Mutating a minibinder against an alpha/beta hydrolase family protein from Ligilactobacillus animalis

Target sequence: MNYPLVSGEGGTTDLKFVRCKIFAVIEKYSEYILYVLGDSYGGYLASLLTDISRIKEVIVASGFISLRYQYLFSTERSWLKEYMDKGATDFFEIVQKKRVNSPILFIQGSADETTPIIQFDILKNNMKVHKLIGFKHREKGDKLNEVLKIILSQINK

Starting binder sequence: KVVLLVIDPDGEPSVIRREDESELERFAYKLLRQIGKNRGVSDEEILKLLKEVVEELEEEEEEEEE

Predicted starting complex, target first:
């Protein structure tokens, strides 16, 4: 898993930066249909933008939704613990608080050992999880091409 | 008109946009380049993958016109 931005001191700093960016995009491109795509840690950040109803759809590739699950699972835990200690939220929490105001699609490999698909089981029946059987974390080559096709199919609707 | 905010694996945001379907290939290129760059995919492999995606998108358009 990629680490947070160097300037980020926990999830609140990175989230503030991304939120400032998307509001600038909303203002500048007010007549455009707005999508968000997050990759891995960027998928975690993207999932936290779902309170913004202006977004047509948030797409998360190889992301995660639970800081606690990632902390308990991951062998590299220092930044995850720092996030939780600083009160960072995650998508699991905003679902429980009913603050999801835009659609979200998770594209997740079943063989992903970095951000395991099992954490998405708690989303059951109400969230779109596109399972890619046998895909690992952030695949390349022909498998990346399949991910791109899914993303483009959502955006070209 | 579509605008896409892409959040990279390190959290860095970038913006990709298109005006209409005539720009779909350029849009797909920018998207594939953005994702592929962060996964260590070479520019040559990016162009190869783009060709495959464009061919599939063009085939889908022909089927829909029938």
């Amino acid at each position: 898993m990629n680490y947070p931005l160097v300037s980020g001191e926990g999830g609140t700093t990175d989230l503030k930066f991304v939120r400032c960016k998307i509001f600038a995009v909303i203002e500048k491109y007010s007549e455009y249909i707005l999508y968000v795509l997050g990759d891995s840690y960027g998928g975690y950040l993207a999932s936290l933008l779902t309170d913004i109803s202006r977004i047509k759809e948030v797409i998360v590739a190889s992301g995660f939704i639970s800081l606690r699950y990632q902390y308990l699972f991951s062998t590299e835990r220092s930044w995850l613990k720092e996030y939780m200690d600083k009160g960072a939220t995650d998508f699991f929490e905003i679902v429980q608080k009913k603050r999801v105001n835009s659609p979200i699609l998770f594209i997740q490999g079943s063989a992903d050992e970095t951000t395991p698909i099992i954490q998405f089981d708690i989303l059951k029946n109400n969230m779109k999880v596109h399972k890619l059987i046998g895909f690992k974390h952030r695949e390349k080559g022909d498998k990346l091409n399949e991910v791109l096709k899914i993303i483009l199919s959502q955006i070209n609707k | 008109k579509v605008v896409l905010l892409v959040i990279d694996p390190d959290g860095e945001p970038s913006v990709i946009r298109r005006e209409d379907e005539s720009e779909l290939e350029r849009f797909a290129y920018k998207l594939l380049r953005q994702i592929g760059k962060n996964r260590g995919v070479s520019d040559e492999e990016i162009l190869k993958l783009l060709k495959e995606v464009v061919e599939e998108l063009e085939e889908e358009e022909e089927e829909e016109e029938e």

Every structure and every effect on binding described here is predicted by computation, not measured.

Round 1. E56N is predicted to leave the stability of the complex about unchanged. In the binder's second helix, E56 packs against target K149 and forms a salt bridge with it. Asparagine keeps the packing but has no charge to pair with the lysine, so the salt bridge appears dispensable. The starting design remains the parent sequence.

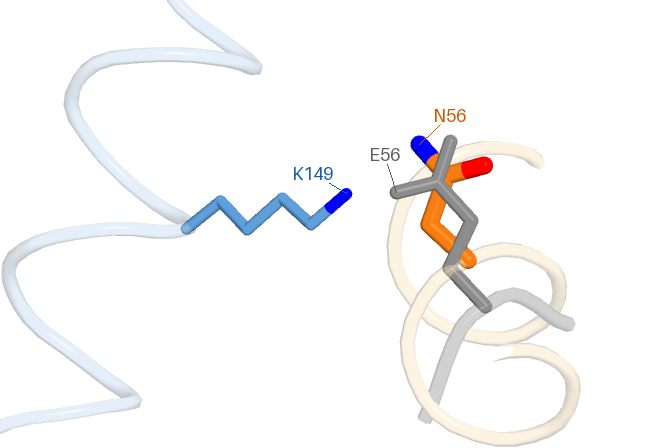
E56N beside target K149, with the old side chain in gray, the new one in orange and the target in blue. Here and below, any dashes link polar atoms that lie close in one sampled model; a bond that most other predictions lack is treated as absent in the text.

Round 2. G11A+E19P+F27V is predicted to destabilize the complex and is dropped. Binder F27, in the first helix, lies against target L152 and I155, which the smaller valine hardly reaches. Proline at loop position 19 gives up the hydrogen bond and packing with target Y32, while position 11 is marginal as either glycine or alanine. Lost hydrophobic cover is a plausible cause, though the three mutations are not separated.

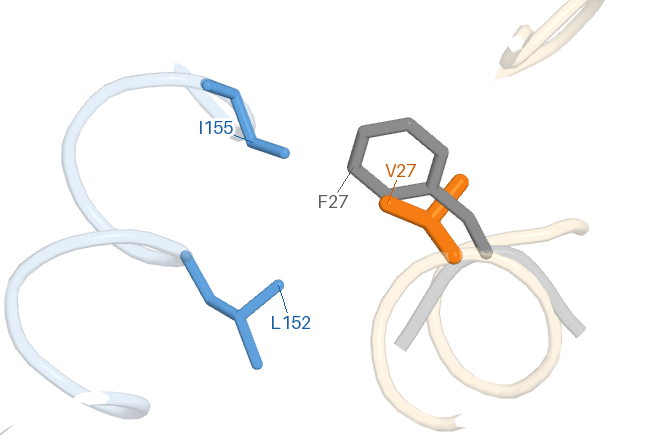
F27V with target L152 and I155.

Round 3. P9S is predicted to stabilize the complex. The proline, in the loop after the binder's first strand, only rests against target D39 and R138. Serine brings a hydroxyl and a backbone NH, and it hydrogen-bonds to R138 and to the D39 backbone. Binder N38 also gains a hydrogen bond to R138. This charged patch seems to prefer a polar partner, and P9S enters the parent sequence.

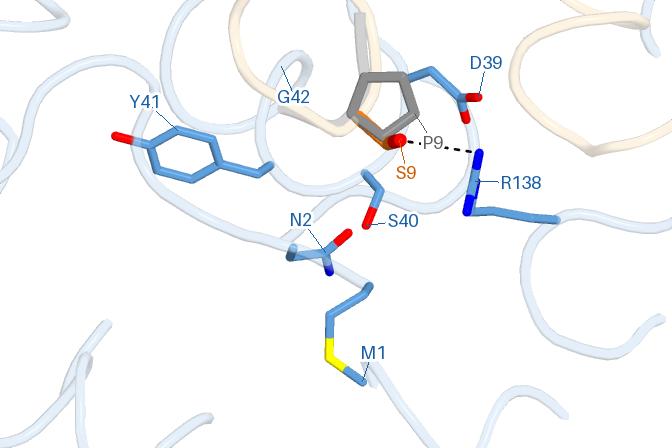
P9S among target residues including D39, S40, Y41 and R138.

Round 4. The combination S9P+R17P+R39Y is predicted to destabilize the complex. Restoring proline at position 9 removes the hydrogen bonds just gained, and proline at 17, in the second strand, keeps contact with target Y29 but loses Y32. In the first helix, tyrosine at 39 still packs near target R138 and L144, but lacks the arginine's salt bridge to target D39 and its hydrogen bond to the E139 backbone. Round 3 suggests that the reversion accounts for some of the loss. None is kept.

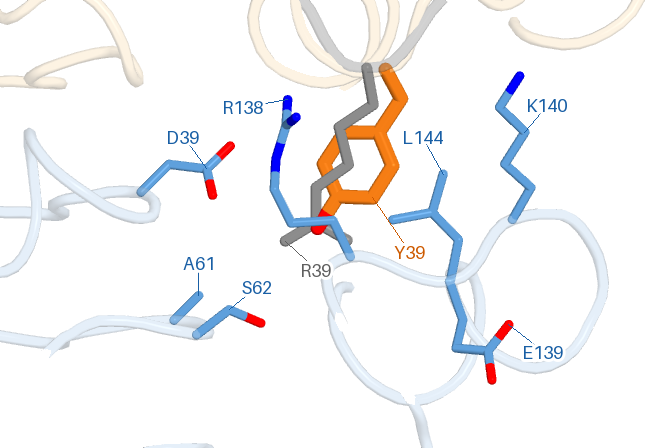
R39Y with target D39, R138, E139, K140 and L144.

Round 5. V6A+R17K+L49F is also predicted to destabilize the complex, so the parent sequence stands. Binder position 6 only grazes target L37 either way, and lysine at 17 packs on target Y29 and Y32 as arginine does. The larger change is in the second helix, where F49 reaches target L148 and L152 but loses the leucine's contact with G141 and backbone hydrogen bond to N145. The ring may be too bulky here, although it is not tested alone.

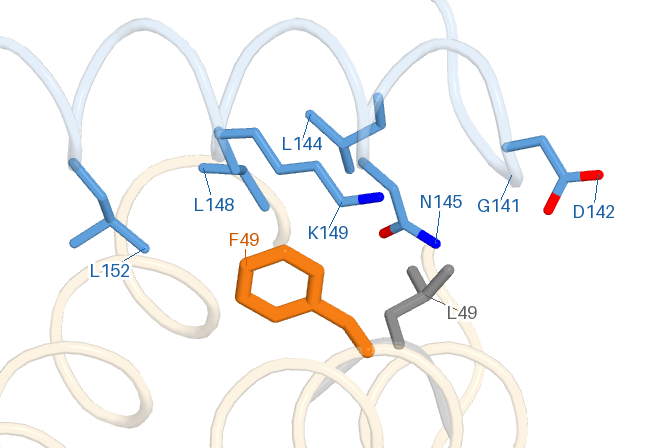
L49F with target G141, N145, L148 and L152.

Round 6. F27Y is predicted to destabilize the complex and is set aside. Tyrosine packs on target L152 and I155 just as phenylalanine does, while binder L49 loses its backbone hydrogen bond to target N145 and binder V53 its packing there. The ring's own contacts do not explain the result. One possibility is that a hydroxyl is poorly accommodated beside this hydrophobic patch.

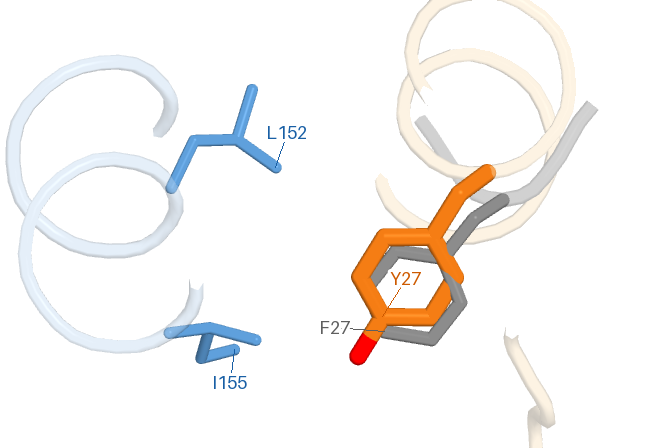
F27Y against target L152 and I155.

Round 7. With E19R, the predicted stability of the complex hardly moves. Binder E19 hydrogen-bonds to target Y32 and packs against it, whereas arginine makes only glancing contact. This loop interaction evidently adds little, which makes E19P a less likely cause of the loss in round 2. The parent sequence keeps E19.

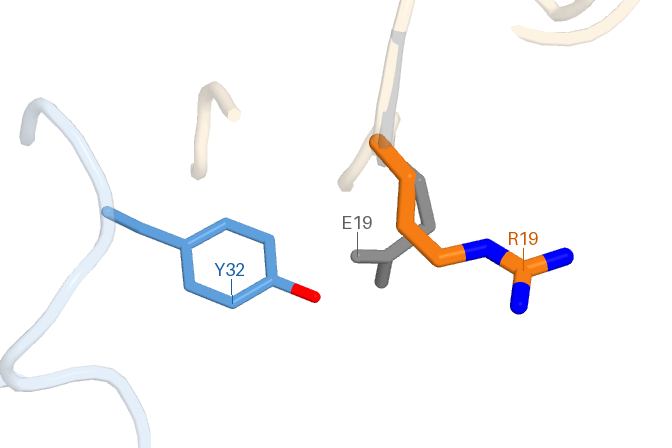
E19R next to target Y32.

Round 8. E52D is predicted to be roughly neutral and is not adopted. In the binder's second helix, E52 hydrogen-bonds to target N145 and sits near the like charge of target D142. The shorter aspartate loses the bond and remains near D142, so that bond seems to carry little weight.

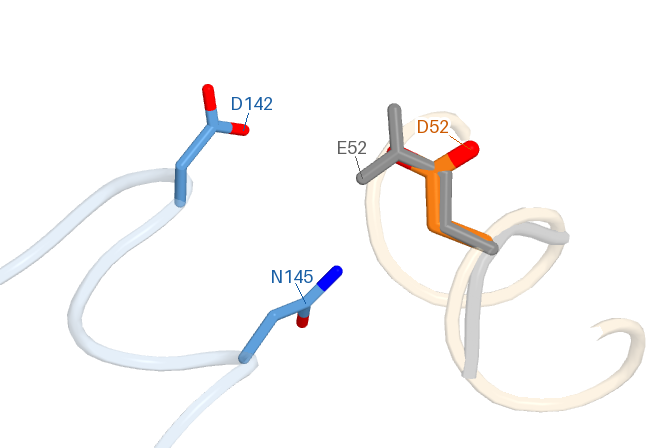
E52D with target D142 and N145.

Round 9. L24R+L49N+E56F is predicted to stabilize the complex. Arginine at 24, in the first helix, packs against target N156, which leucine scarcely reaches. Asparagine at 49 retains the backbone hydrogen bond to target N145 and adds hydrogen bonds to N145 and the G141 backbone. F56 packs along target K149, and binder A28 regains contact with target L152. A small amide looks well matched to the polar start of this target helix, but credit cannot be divided among the mutations. All three join the parent sequence.

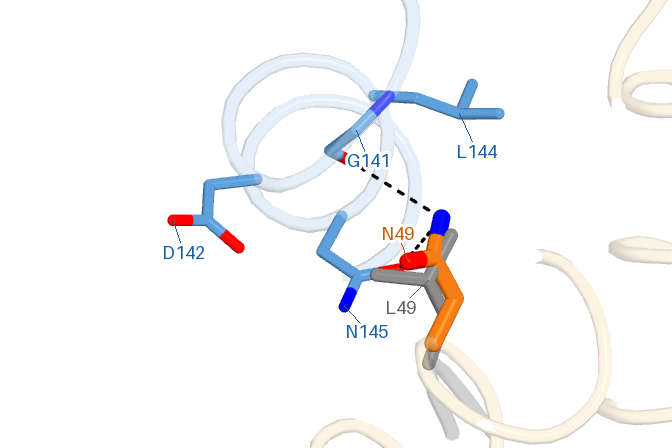
L49N with target G141, D142, L144 and N145.

Round 10. V2L makes no appreciable difference to the predicted stability of the complex. Near the start of the binder's first strand, both side chains pack on target Y35 and I155, so the extra carbon finds no new partner. The parent sequence is unchanged.

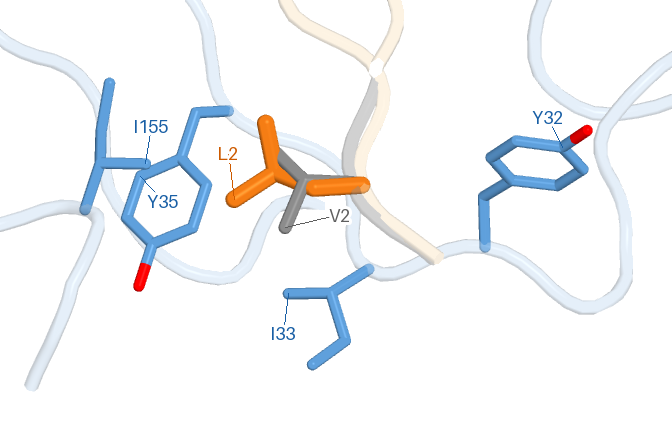
V2L with target Y32, I33, Y35 and I155.

Round 11. P13F+R24E+R39H is predicted to destabilize the complex and is discarded. In the second strand, F13 keeps target K21 and trades F17 for N2, Y3 and V18. Glutamate at 24 largely loses target N156. Histidine at 39 retains the hydrogen bond to the target E139 backbone, but not the salt bridge to D39 or the contacts with K140 and L144. Binder S9 and N38 also lose their hydrogen bonds to target R138. Disruption of this polar network may outweigh the new packing, though no mutation is isolated.

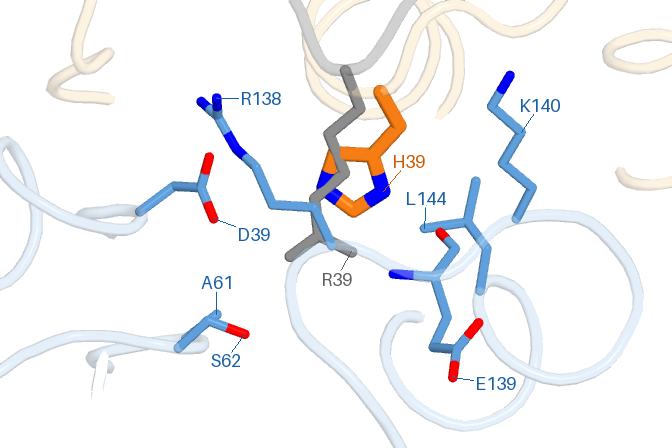
R39H with target D39, R138, E139, K140 and L144.

Round 12. V2K+D10K+R17V is predicted to leave the complex about as stable as before. Lysine at 2 packs on target I33 and I155 in place of Y35 and I155, and hydrogen-bonds to the backbone of I155 and K157. Valine at 17 still packs on target Y29 and Y32 but cannot hydrogen-bond to Y29, and loop position 10 stays at the fringe. The changes may each be small or may cancel. None is carried forward.

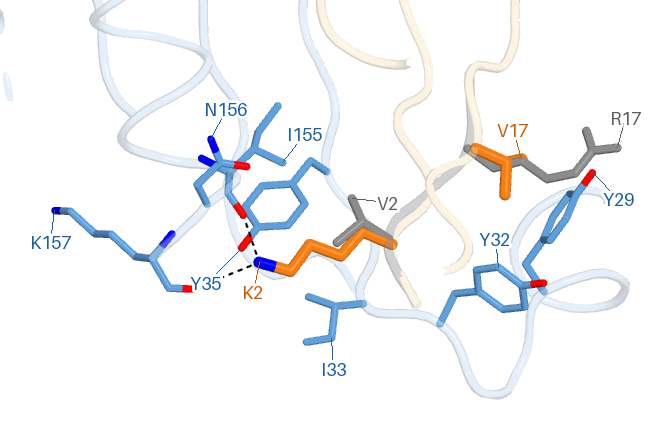
V2K and R17V with target Y29, Y32, I33, Y35, I155 and K157.

Round 13. E45Y is predicted to destabilize the complex, and the parent sequence keeps its glutamate. Binder E45, in the second helix, only brushes target G141, and tyrosine makes no lasting contact with the target. The contacts do not account for the loss, which could instead arise within the binder's own helix.

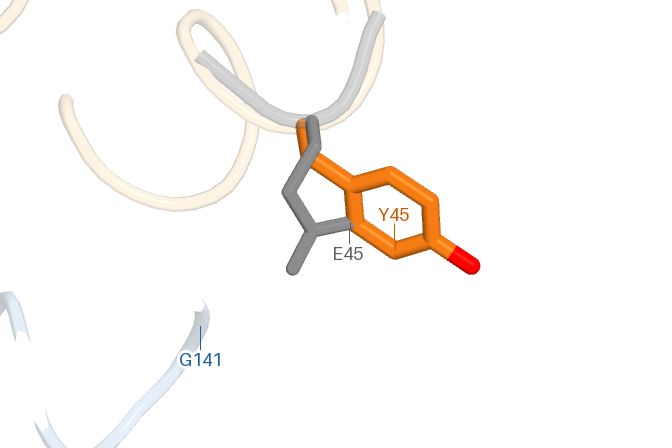
E45Y near target G141.

Round 14. R24Q+E45P+L57F is predicted to destabilize the complex strongly and is dropped. Glutamine at 24 loses most of the contact with target N156, while F57 spreads from target L152 onto K149 and S153. P45 has no steady target contact, yet nearby binder N49 loses its hydrogen bond to the target G141 backbone and its backbone bond to N145. Proline cannot donate a helical backbone hydrogen bond and may distort the second helix, although the other mutations could contribute.

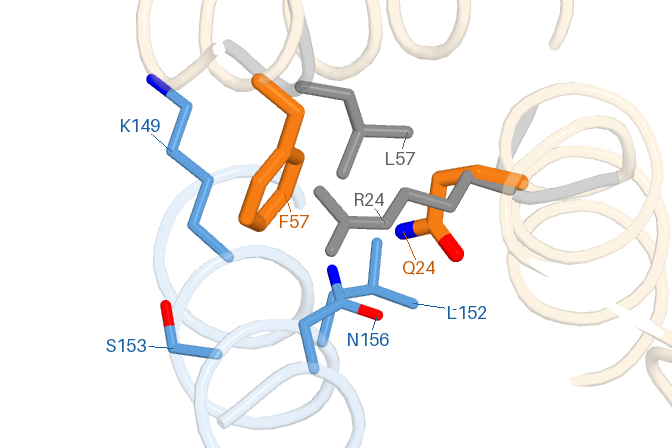
L57F and R24Q with target K149, L152, S153 and N156.

Round 15. V3I is predicted to have essentially no effect on the complex. Both residues pack among target V25, Y29, Y32 and L34, and both pair through the backbone with target I33 and Y35. Either beta-branched side chain appears to suit this strand position, and valine stays.

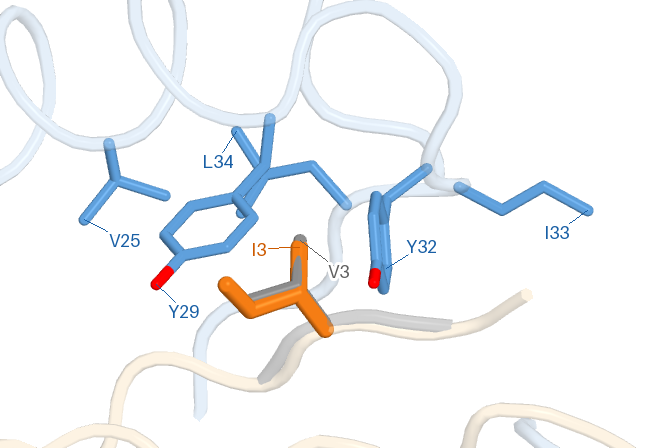
V3I among target V25, Y29, Y32, I33 and L34.

Round 16. K1G+V2K+L5I is predicted to stabilize the complex. Glycine at 1 preserves the backbone hydrogen bond with target I33. K2 adds packing on I33 to that on Y35 and I155, and hydrogen-bonds to the I155 backbone. Isoleucine at 5 keeps the strand pairing and extends its packing from target I22 to V25 and L34, while binder V6 settles against target L37. A strand-favoring side chain that fills more of this hydrophobic site is a plausible source of the gain. However, none of the three is tested alone, and V2K brings no net gain with its round 12 partners. All three enter the parent sequence.

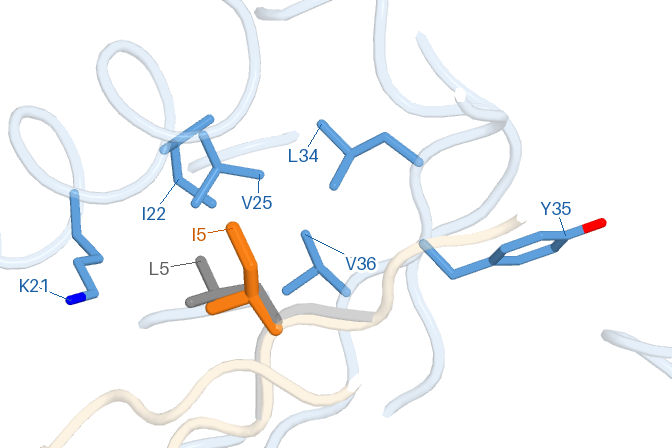
L5I with target I22, V25, L34, Y35 and V36.

Round 17. D10K is predicted to be about neutral for the complex. Aspartate and lysine both make only passing contact with target Y41, so the charge at this binder loop position seems unimportant. The mutation is not kept.

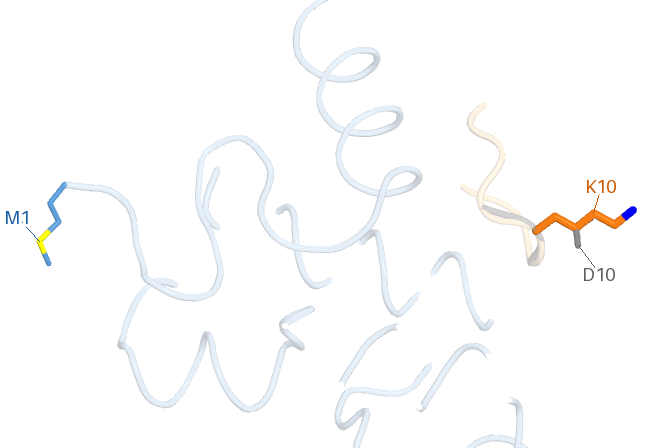
D10K near target M1.

The best design is the parent sequence from round 16, which carries K1G+V2K+L5I+P9S+L24R+L49N+E56F. Its complex is predicted to be far more stable than the starting one, and its interface is modelled with confidence.

Final binder sequence: GKVLIVIDSDGEPSVIRREDESERERFAYKLLRQIGKNRGVSDEEILKNLKEVVEFLEEEEEEEEE

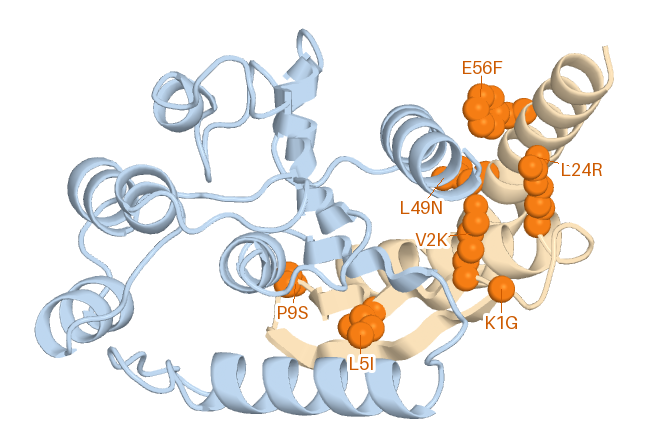
The final complex, with the target in pale blue, the binder in pale orange and the side chains that differ from the start as orange spheres.

Against this target, the predictions favor a binder strand that pairs with the backbone of target I33, Y35, L37 and D39. Binder positions 3, 4, 5 and 7 line it with aliphatic side chains, with valine or isoleucine at 3 and isoleucine at 5. The first helix covers target L148, L152 and I155 with F27, A28, L31 and L32. Phenylalanine is preferred at 27, where tyrosine alone is unfavorable and valine appears in a design predicted to be weaker.

Around target D39 and R138, the predictions favor polar partners: serine at binder position 9, the clearest single gain, supported by N38 and R39. They also favor asparagine at 49 for target G141 and N145, and arginine at 24 for target N156, though the evidence for R24, R39 and N49 comes from combined mutations.

Binder positions 2, 10, 19, 52 and 56 tolerate the single substitutions tried, even where a hydrogen bond or salt bridge is lost. The changes to avoid are proline at 9, tyrosine at 27 or 45 and, less certainly, proline in the second helix, a bulky ring at 49 or replacement of R39.